The target is L-threonylcarbamoyladenylate synthase from the Microgenomates group.

Target sequence: METTTISEKQTQKIAQNFAKNLKGGDTVALYGDLGSGKTVFVKGLAKGLGIKRRITSPTFVFVKSYKISKGFFHHVDLYRGEQQEDLATLGLSEIFSKDAIVALEWADRIKKGLPKNRIDVFIEVVNEKTRRITIKDHRTFHSCHSGESSQTRRHQNLKNKDDSGQARLAESKRARMTGSMRILEEAAEVLKAGGVVIFPTDTIYGIGCRHDNRESINRLYRIKGTPKNQPFPILVSNIGQVRKLAKVSVVAEKLIRKYWPGGLTIILRHKPGLRSGQKPDHKPGLSPVKIGFRMPDSKLVLDLVDQVGIPIIGTSANFHGQKAPKSFDKLDPELVKLVDFVIRGKCKEGIESTVVDATSDPPKILRHGAVIINQLTQLT

Starting minibinder sequence: DEERRRRYRRQARRAFRELLREAKRRLRESDDPELEVTIRMTFDSDGRLTRALVFQPGGEPFELDLD

The predicted pose of the binder on its target:
């Protein structure tokens, strides 16, 4: 079977319909370049198998497992596979069982140990919106004359069901994990994987992702509904991270020395030629010049940035135009549904950061917030 | 060498079997039809398994002792 899709919705629909042909013991091996839509196809499969939970990319997660009506569903991502890896080296041979349906992303990294009676799915990027999907079914070729196998499905003869709203109440989000090093470690792994995390700060609740991953940042813009001409602030755990990304003027150094860590966001000029996930797609010579930076007065956030190993985006955890949340119970539940992990905790201030434009001469306060700046004109 | 690679493969296979058993146990024992259980294995540059764990939202992580 070969088909072409022009949207993620179409790719999911194809996969959802194909899932009706799957039963315990089946393996779906997915092939395609990064961003081709392998995870989108797996989301469609999961939906067709009755999984209501939002499927996230397991780029830093090796196996995600779910219960389905007739056993288990295992979503395997081999993206982090190193040279010389195969299923035997990874110990994964036990995952193939009669009680499980297995979907493998990046199956081309494993040539040895895949079941011969499998389904291969090739996803080719034709252009920005268009994918070519080829499904090669190696399970049923001996029985090819029985394309309409017995009409009586023994366990799944269900018609349409309206299933609105129930998945939301599961609180399957990671919001309940608090206070341990393992919560912080898991949030850091989600961020490394390009996921979106909600976390408390010294000021208000933040939402963020890696600063250097364009797909993650685009997703964050879509989640918040923020115009792309409004760059998100970058959270840092040390001054060296700022110096790598931006020119730090004498005025900016004085502000950093006096107010960081703390509730002060300093707008600086981003260095030209450095990689930035917030650069415009279509104009490589026109990069964002001004970006806000902050070193939060929050051990949690500083440790999070340290564990990720790079700065992260950190903006208010709200839909664009809504009030910034000061506590977990003030988070919009619809926003929480759209992210990959939530760290529960308390904010110190409950007041947004003060914003200073240190690129102007003299420097200019753009927003009065958590920090009172008494002597801005004396810093020049 | 080949002997070292065979040893690493055996360790990984044993570890994954334990992680998979634990993941299936959590899924079977849960009343949450939307439960997501995560298995993660981390390997060093020589292909040796260095971390092996199972976790889920709202549950205690299980980390397999590799030695």

All structures and binding outcomes here are computed predictions, and none has been tested by experiment.

## Variant 1: position 39

The mutation is I to T at position 39, in the binder's first strand. I39 forms a backbone hydrogen bond with the target's V63 and also packs against that residue.

The change is predicted to boost binding, and the variant becomes the parent sequence, on which further mutations are made. T39 keeps the hydrogen bond but loses the packing, and the binder shifts. Threonine, like isoleucine, is beta-branched and suits a strand, which may preserve the pairing. The contacts alone do not explain the gain.

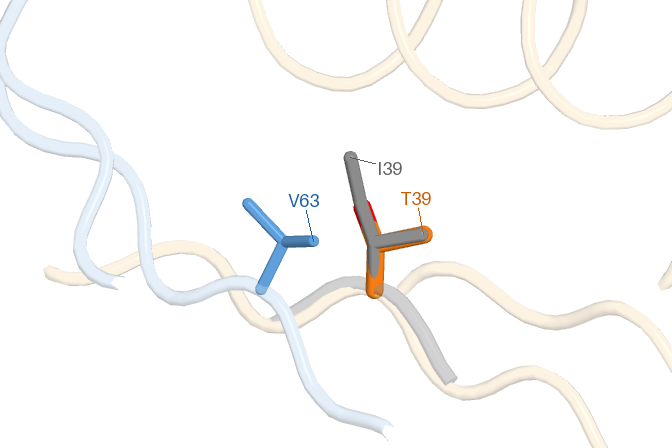
I to T at position 39 beside target V63, with the old side chain gray, the new one orange and target residues blue. In every panel, a dashed line is a polar contact in that particular model; the text follows the consensus of the predictions, so the two can differ.

## Variant 2: position 27

In the binder's helix, L to R at position 27 replaces a leucine that rests against target S65, Y66, K67 and F72.

This variant comes out far behind in the prediction. No reliable bound arrangement emerges, so R27 cannot be assigned contacts. The likely cause is that a long, charged side chain fits poorly where leucine covers a partly aromatic surface, especially with the target's positive K67 nearby.

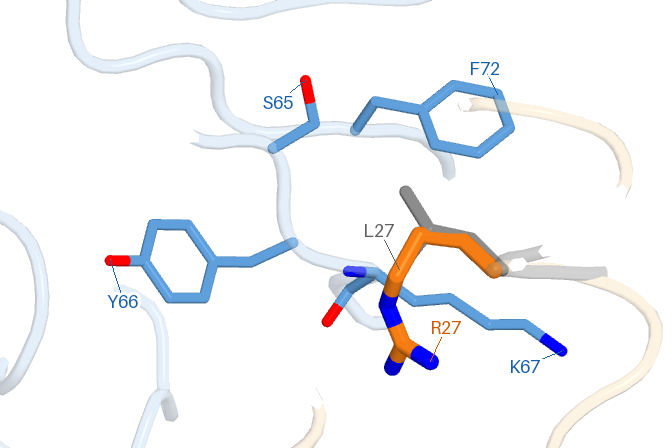
L to R at position 27, with target S65, Y66, K67 and F72.

## Variant 3: positions 16, 27, 43 and 60

This variant combines F to Q at position 16, L to K at 27, F to M at 43 and E to M at 60. In the starting model, F16 lies against target V63, G91, L92, E94 and I95, L27 covers the patch around F72, and F43 touches L90. Binder E60 has no lasting contact.

Together the mutations are predicted to diminish binding sharply, and again the binder cannot be placed with confidence. Polar side chains at 16 and 27 probably remove hydrophobic anchors from the helix. Lysine at 27 echoes the earlier arginine, but its share of the loss cannot be separated.

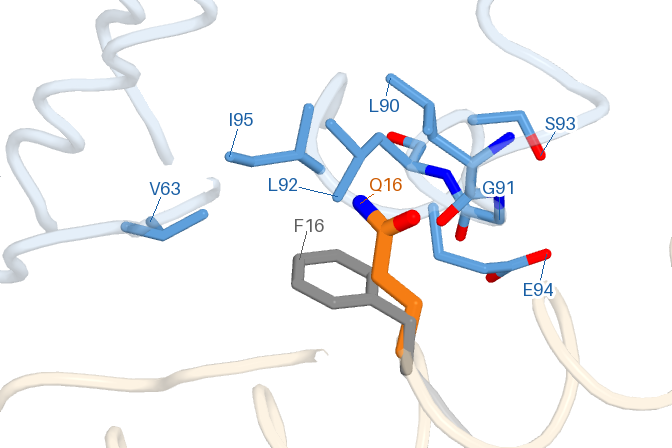
F to Q at position 16, with target V63 and the stretch from L90 to I95.

## Variant 4: positions 13 and 17

The helix receives R to I at position 13 and R to F at 17. R13 only grazes target G91, S93 and E94, whereas R17 packs against E94 and forms a salt bridge with it.

The pair comes out behind in the prediction. In a shifted complex, I13 touches G91 and F17 still lies against E94, but the salt bridge is gone. An acidic target residue plausibly prefers a positive partner to extra hydrophobic surface.

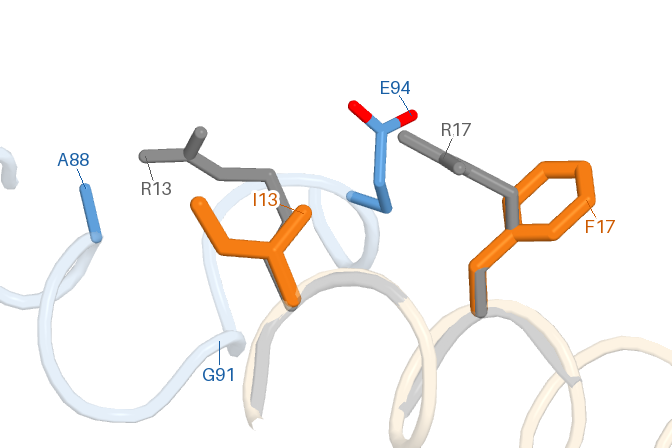
R to I at position 13 and R to F at 17, with target A88, G91 and E94.

## Variant 5: position 40

R to M at position 40 alters a first-strand residue that leans on the target's F62.

Predicted binding is essentially unchanged, and the parent sequence is retained. M40 keeps the F62 contact and reaches target D340 as the binder moves. Both side chains offer a flexible nonpolar stem, which suggests that arginine's charge adds little here.

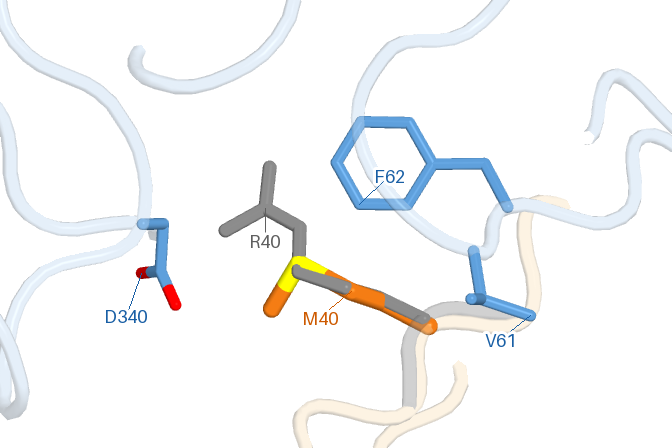
R to M at position 40, with target V61, F62 and D340.

## Variant 6: positions 40, 42, 50 and 51

The first strand takes R to F at position 40 and T to Q at 42, and the second takes T to L at 50 and R to G at 51. Of the old residues, only R40 holds a steady contact, with target F62.

The combination is predicted to boost binding and becomes the parent sequence. F40 sits among target F60, F62, F328 and R344. Q42 packs against F60 and F341 and hydrogen-bonds to the backbone of V342, L50 meets I183 and F341, and G51 merely brushes R344. As the binder repositions, its F43 gains a backbone hydrogen bond to target T59, while its F16 leaves V63.

Better coverage of the target's aromatic surface and longer strand pairing probably underlie the gain, though no single mutation can be credited.

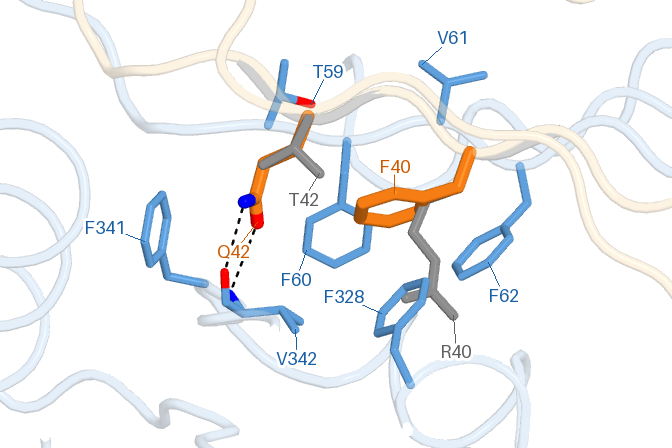
R to F at position 40 and T to Q at 42, with target residues including F60, F62, F328, F341 and V342.

## Variant 7: positions 2, 35, 42 and 50

The mutations are E to D at position 2, L to A at 35, Q to P at 42 and L to I at 50. E2 has no steady partner, and L35 skims target S65 and Y66. Q42 engages F60, F341 and V342, while L50 touches I183 and F341.

The prediction puts this variant far behind. D2 and A35 contribute little contact, like their predecessors, but P42 and I50 lose their hold on the target. Binder F40 also slips away from F328 and R344. Proline lacks both a backbone NH and glutamine's reach, so it may disturb the strand, although the change of shape at 50 could matter too.

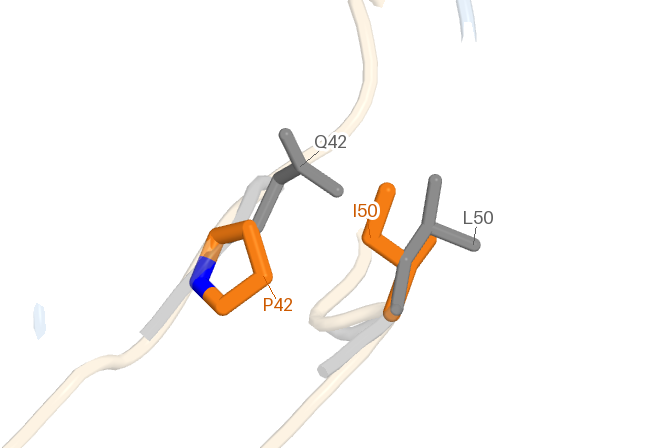
Q to P at position 42 and L to I at 50, with no target residue near enough to be drawn.

## Variant 8: positions 4 and 53

Here R to E at position 4 accompanies L to I at 53. The binder's R4 lies near the like-charged R53 of the target, and its L53, in the second strand, touches target F328 and R344.

The variant comes out ahead in the prediction, and both mutations enter the parent sequence. E4 makes no steady contact, and I53 retains only F328. Relief of charge repulsion may explain the gain, as may isoleucine's preference for strands. The two effects are not tested separately.

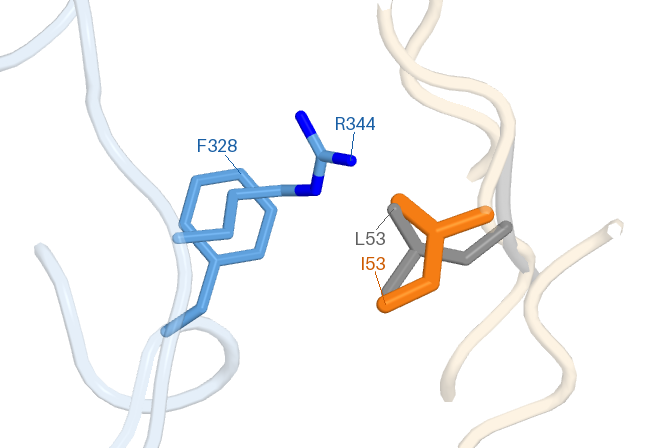
L to I at position 53, with target F328 and R344.

## Variant 9: positions 42, 44, 46 and 53

This set comprises Q to G at position 42, D to G at 44, D to N at 46 and I to Y at 53. Q42 contacts target F60, F341 and V342, and I53 touches F328. In the loop after the binder's first strand, D44 forms a salt bridge with target R182 despite lying near E186, and D46 pairs with R54 and R182.

A large drop in binding is predicted. None of the new residues keeps a steady contact, and binder F43 loses its backbone bond to T59. Neutralizing the loop removes its attraction to the target's arginines, and the added glycines may loosen the chain.

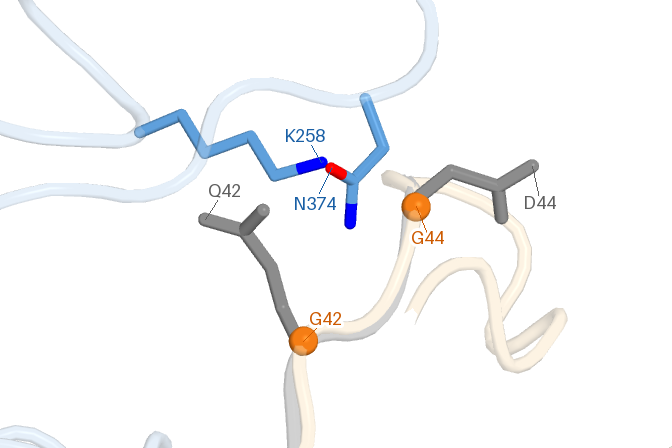
D to G at position 44 and Q to G at 42, with target K258 and N374.

## Variant 10: positions 2 and 40

E to Y at position 2 is paired with F to V at 40. E2 has no regular contact, while F40 spans target F60, F62, F328 and R344.

These changes are predicted to diminish binding. Y2 finds no partner, V40 reaches only F328, and binder S45 loses its contacts with target T56 and S57. Valine is probably too short to span the aromatic site, though an indirect effect of Y2 remains possible.

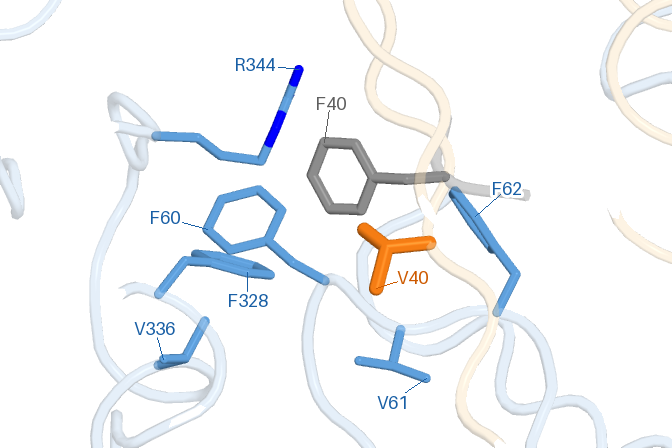
F to V at position 40, with target residues including F60, F62, F328 and R344.

## Variant 11: positions 24, 36, 43 and 48

The binder receives K to S at position 24, E to N at 36, F to R at 43 and R to W at 48. K24 touches target F72 and pairs with D99. E36 forms a salt bridge with K64 and a hydrogen bond with Y66. F43 bonds to the T59 backbone and packs on T59 and L90, while R48 lies against the like-charged R182.

The variant falls far behind in the prediction and binds in a different arrangement. S24 and R43 have no steady partners, N36 touches target R53 and Y66, and W48 meets K346. Losing salt bridges along with a hydrophobic anchor probably undoes the original fit.

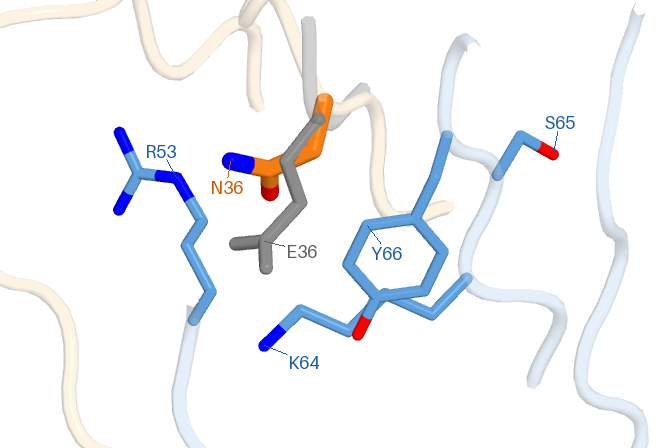
E to N at position 36, with target R53, K64, S65 and Y66.

## Variant 12: positions 17, 36, 43 and 53

This variant carries R to M at position 17, E to D at 36, F to R at 43 and I to V at 53. In the parent sequence, R17 pairs with target E94, E36 with K64 and Y66, and F43 with T59 and L90, while I53 touches F328.

The set is predicted to diminish binding greatly. M17 touches G91, and V53 meets R344. D36 forms a salt bridge with target R53 instead of K64, and R43 forms one with E82 but loses the strand pairing. The new ion pairs apparently cannot replace the lost interactions. Arginine at 43 recurs from the previous variant, making it a suspect, though it is never tested alone.

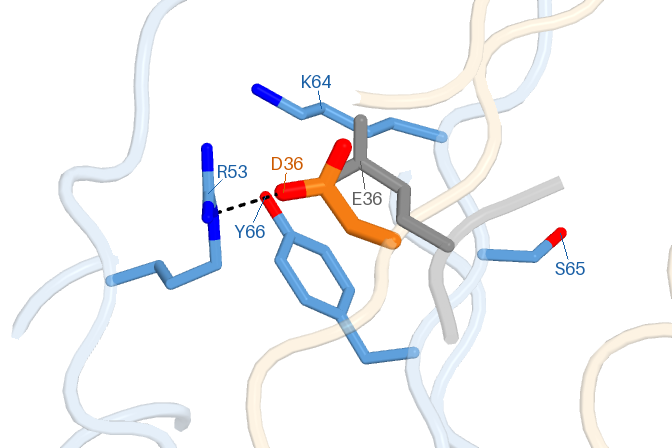
E to D at position 36, with target R53, K64, S65 and Y66.

## Variant 13: positions 13 and 44

Charges are reversed by R to D at position 13 and D to R at 44. In the current parent sequence, R13 forms a salt bridge with target E94, and D44 forms one with R182.

The variant comes out behind in the prediction. D13 only grazes A88, G91 and S93. R44 still touches E186 but now faces the like charge of R182, and binder F43 loses its bond to T59. Each reversal appears to work against the local charge of the target.

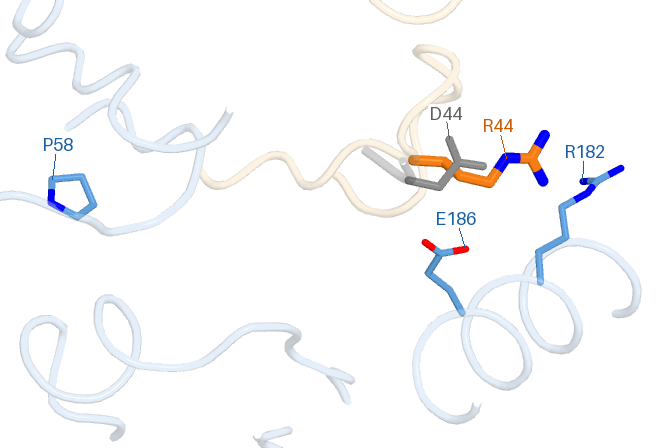
D to R at position 44, with target P58, R182 and E186.

## Variant 14: positions 41, 42, 51 and 53

The mutations are M to R at position 41, Q to I at 42, G to R at 51 and I to L at 53. M41 pairs through its backbone with target V61, and Q42 engages F60, F341 and V342. G51 is at the edge of contact with R344, and I53 touches F328.

Binding is predicted to diminish steeply. R41 hydrogen-bonds to the L90 backbone instead of V61, while I42, R51 and L53 make no steady contacts. Binder F40 also loses F328 and R344. The helix gains some packing, but this seems insufficient to offset the disrupted strand contacts.

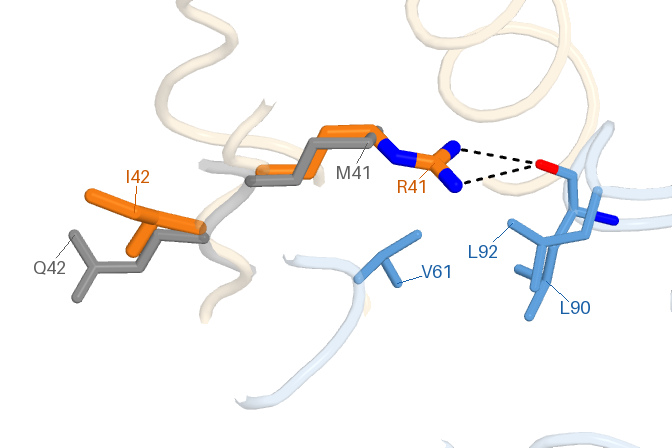
M to R at position 41 and Q to I at 42, with target V61, L90 and L92.

## What the predictions favor

The best design is variant 8, which comes out far ahead of the starting sequence with a confidently predicted interface. It carries E4, T39, F40, Q42, L50, G51 and I53.

Final sequence: DEEERRRYRRQARRAFRELLREAKRRLRESDDPELEVTTFMQFDSDGRLLGAIVFQPGGEPFELDLD

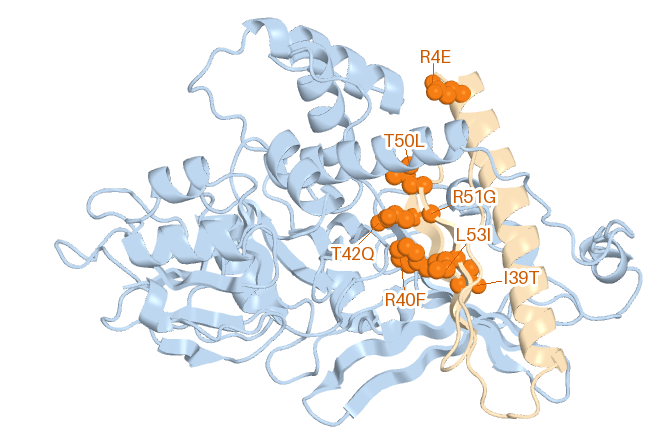
The final complex, with the target pale blue, the binder pale orange and side chains that differ from the start as orange spheres.

The predictions favor a binder strand whose positions 37, 39, 41 and 43 pair with the backbone of target S65, V63, V61 and T59, with threonine preferred to isoleucine at 39. They favor a large aromatic residue at 40 for the F60, F62 and F328 site, and glutamine at 42 to combine packing with a hydrogen bond to V342. Hydrophobic side chains suit binder positions 43, 50 and 53, against target L90, F341 and F328 respectively. The helix is anchored by F16 near target L92 and I95, and by L27 near Y66 and F72.

Around this core, the models favor complementary charges: positive binder residues at 13 and 17 for target E94 and at 24 for D99, and acidic ones at 36 for K64 and at 44 and 46 for R182 and R54. They disfavor positive charge at binder position 27, polar replacements for the hydrophobic anchors, proline or glycine at 42, a short side chain at 40 and reversed salt bridges. Most of these preferences are inferred from combined mutations, and only those at 27 and 39 have direct support from single changes.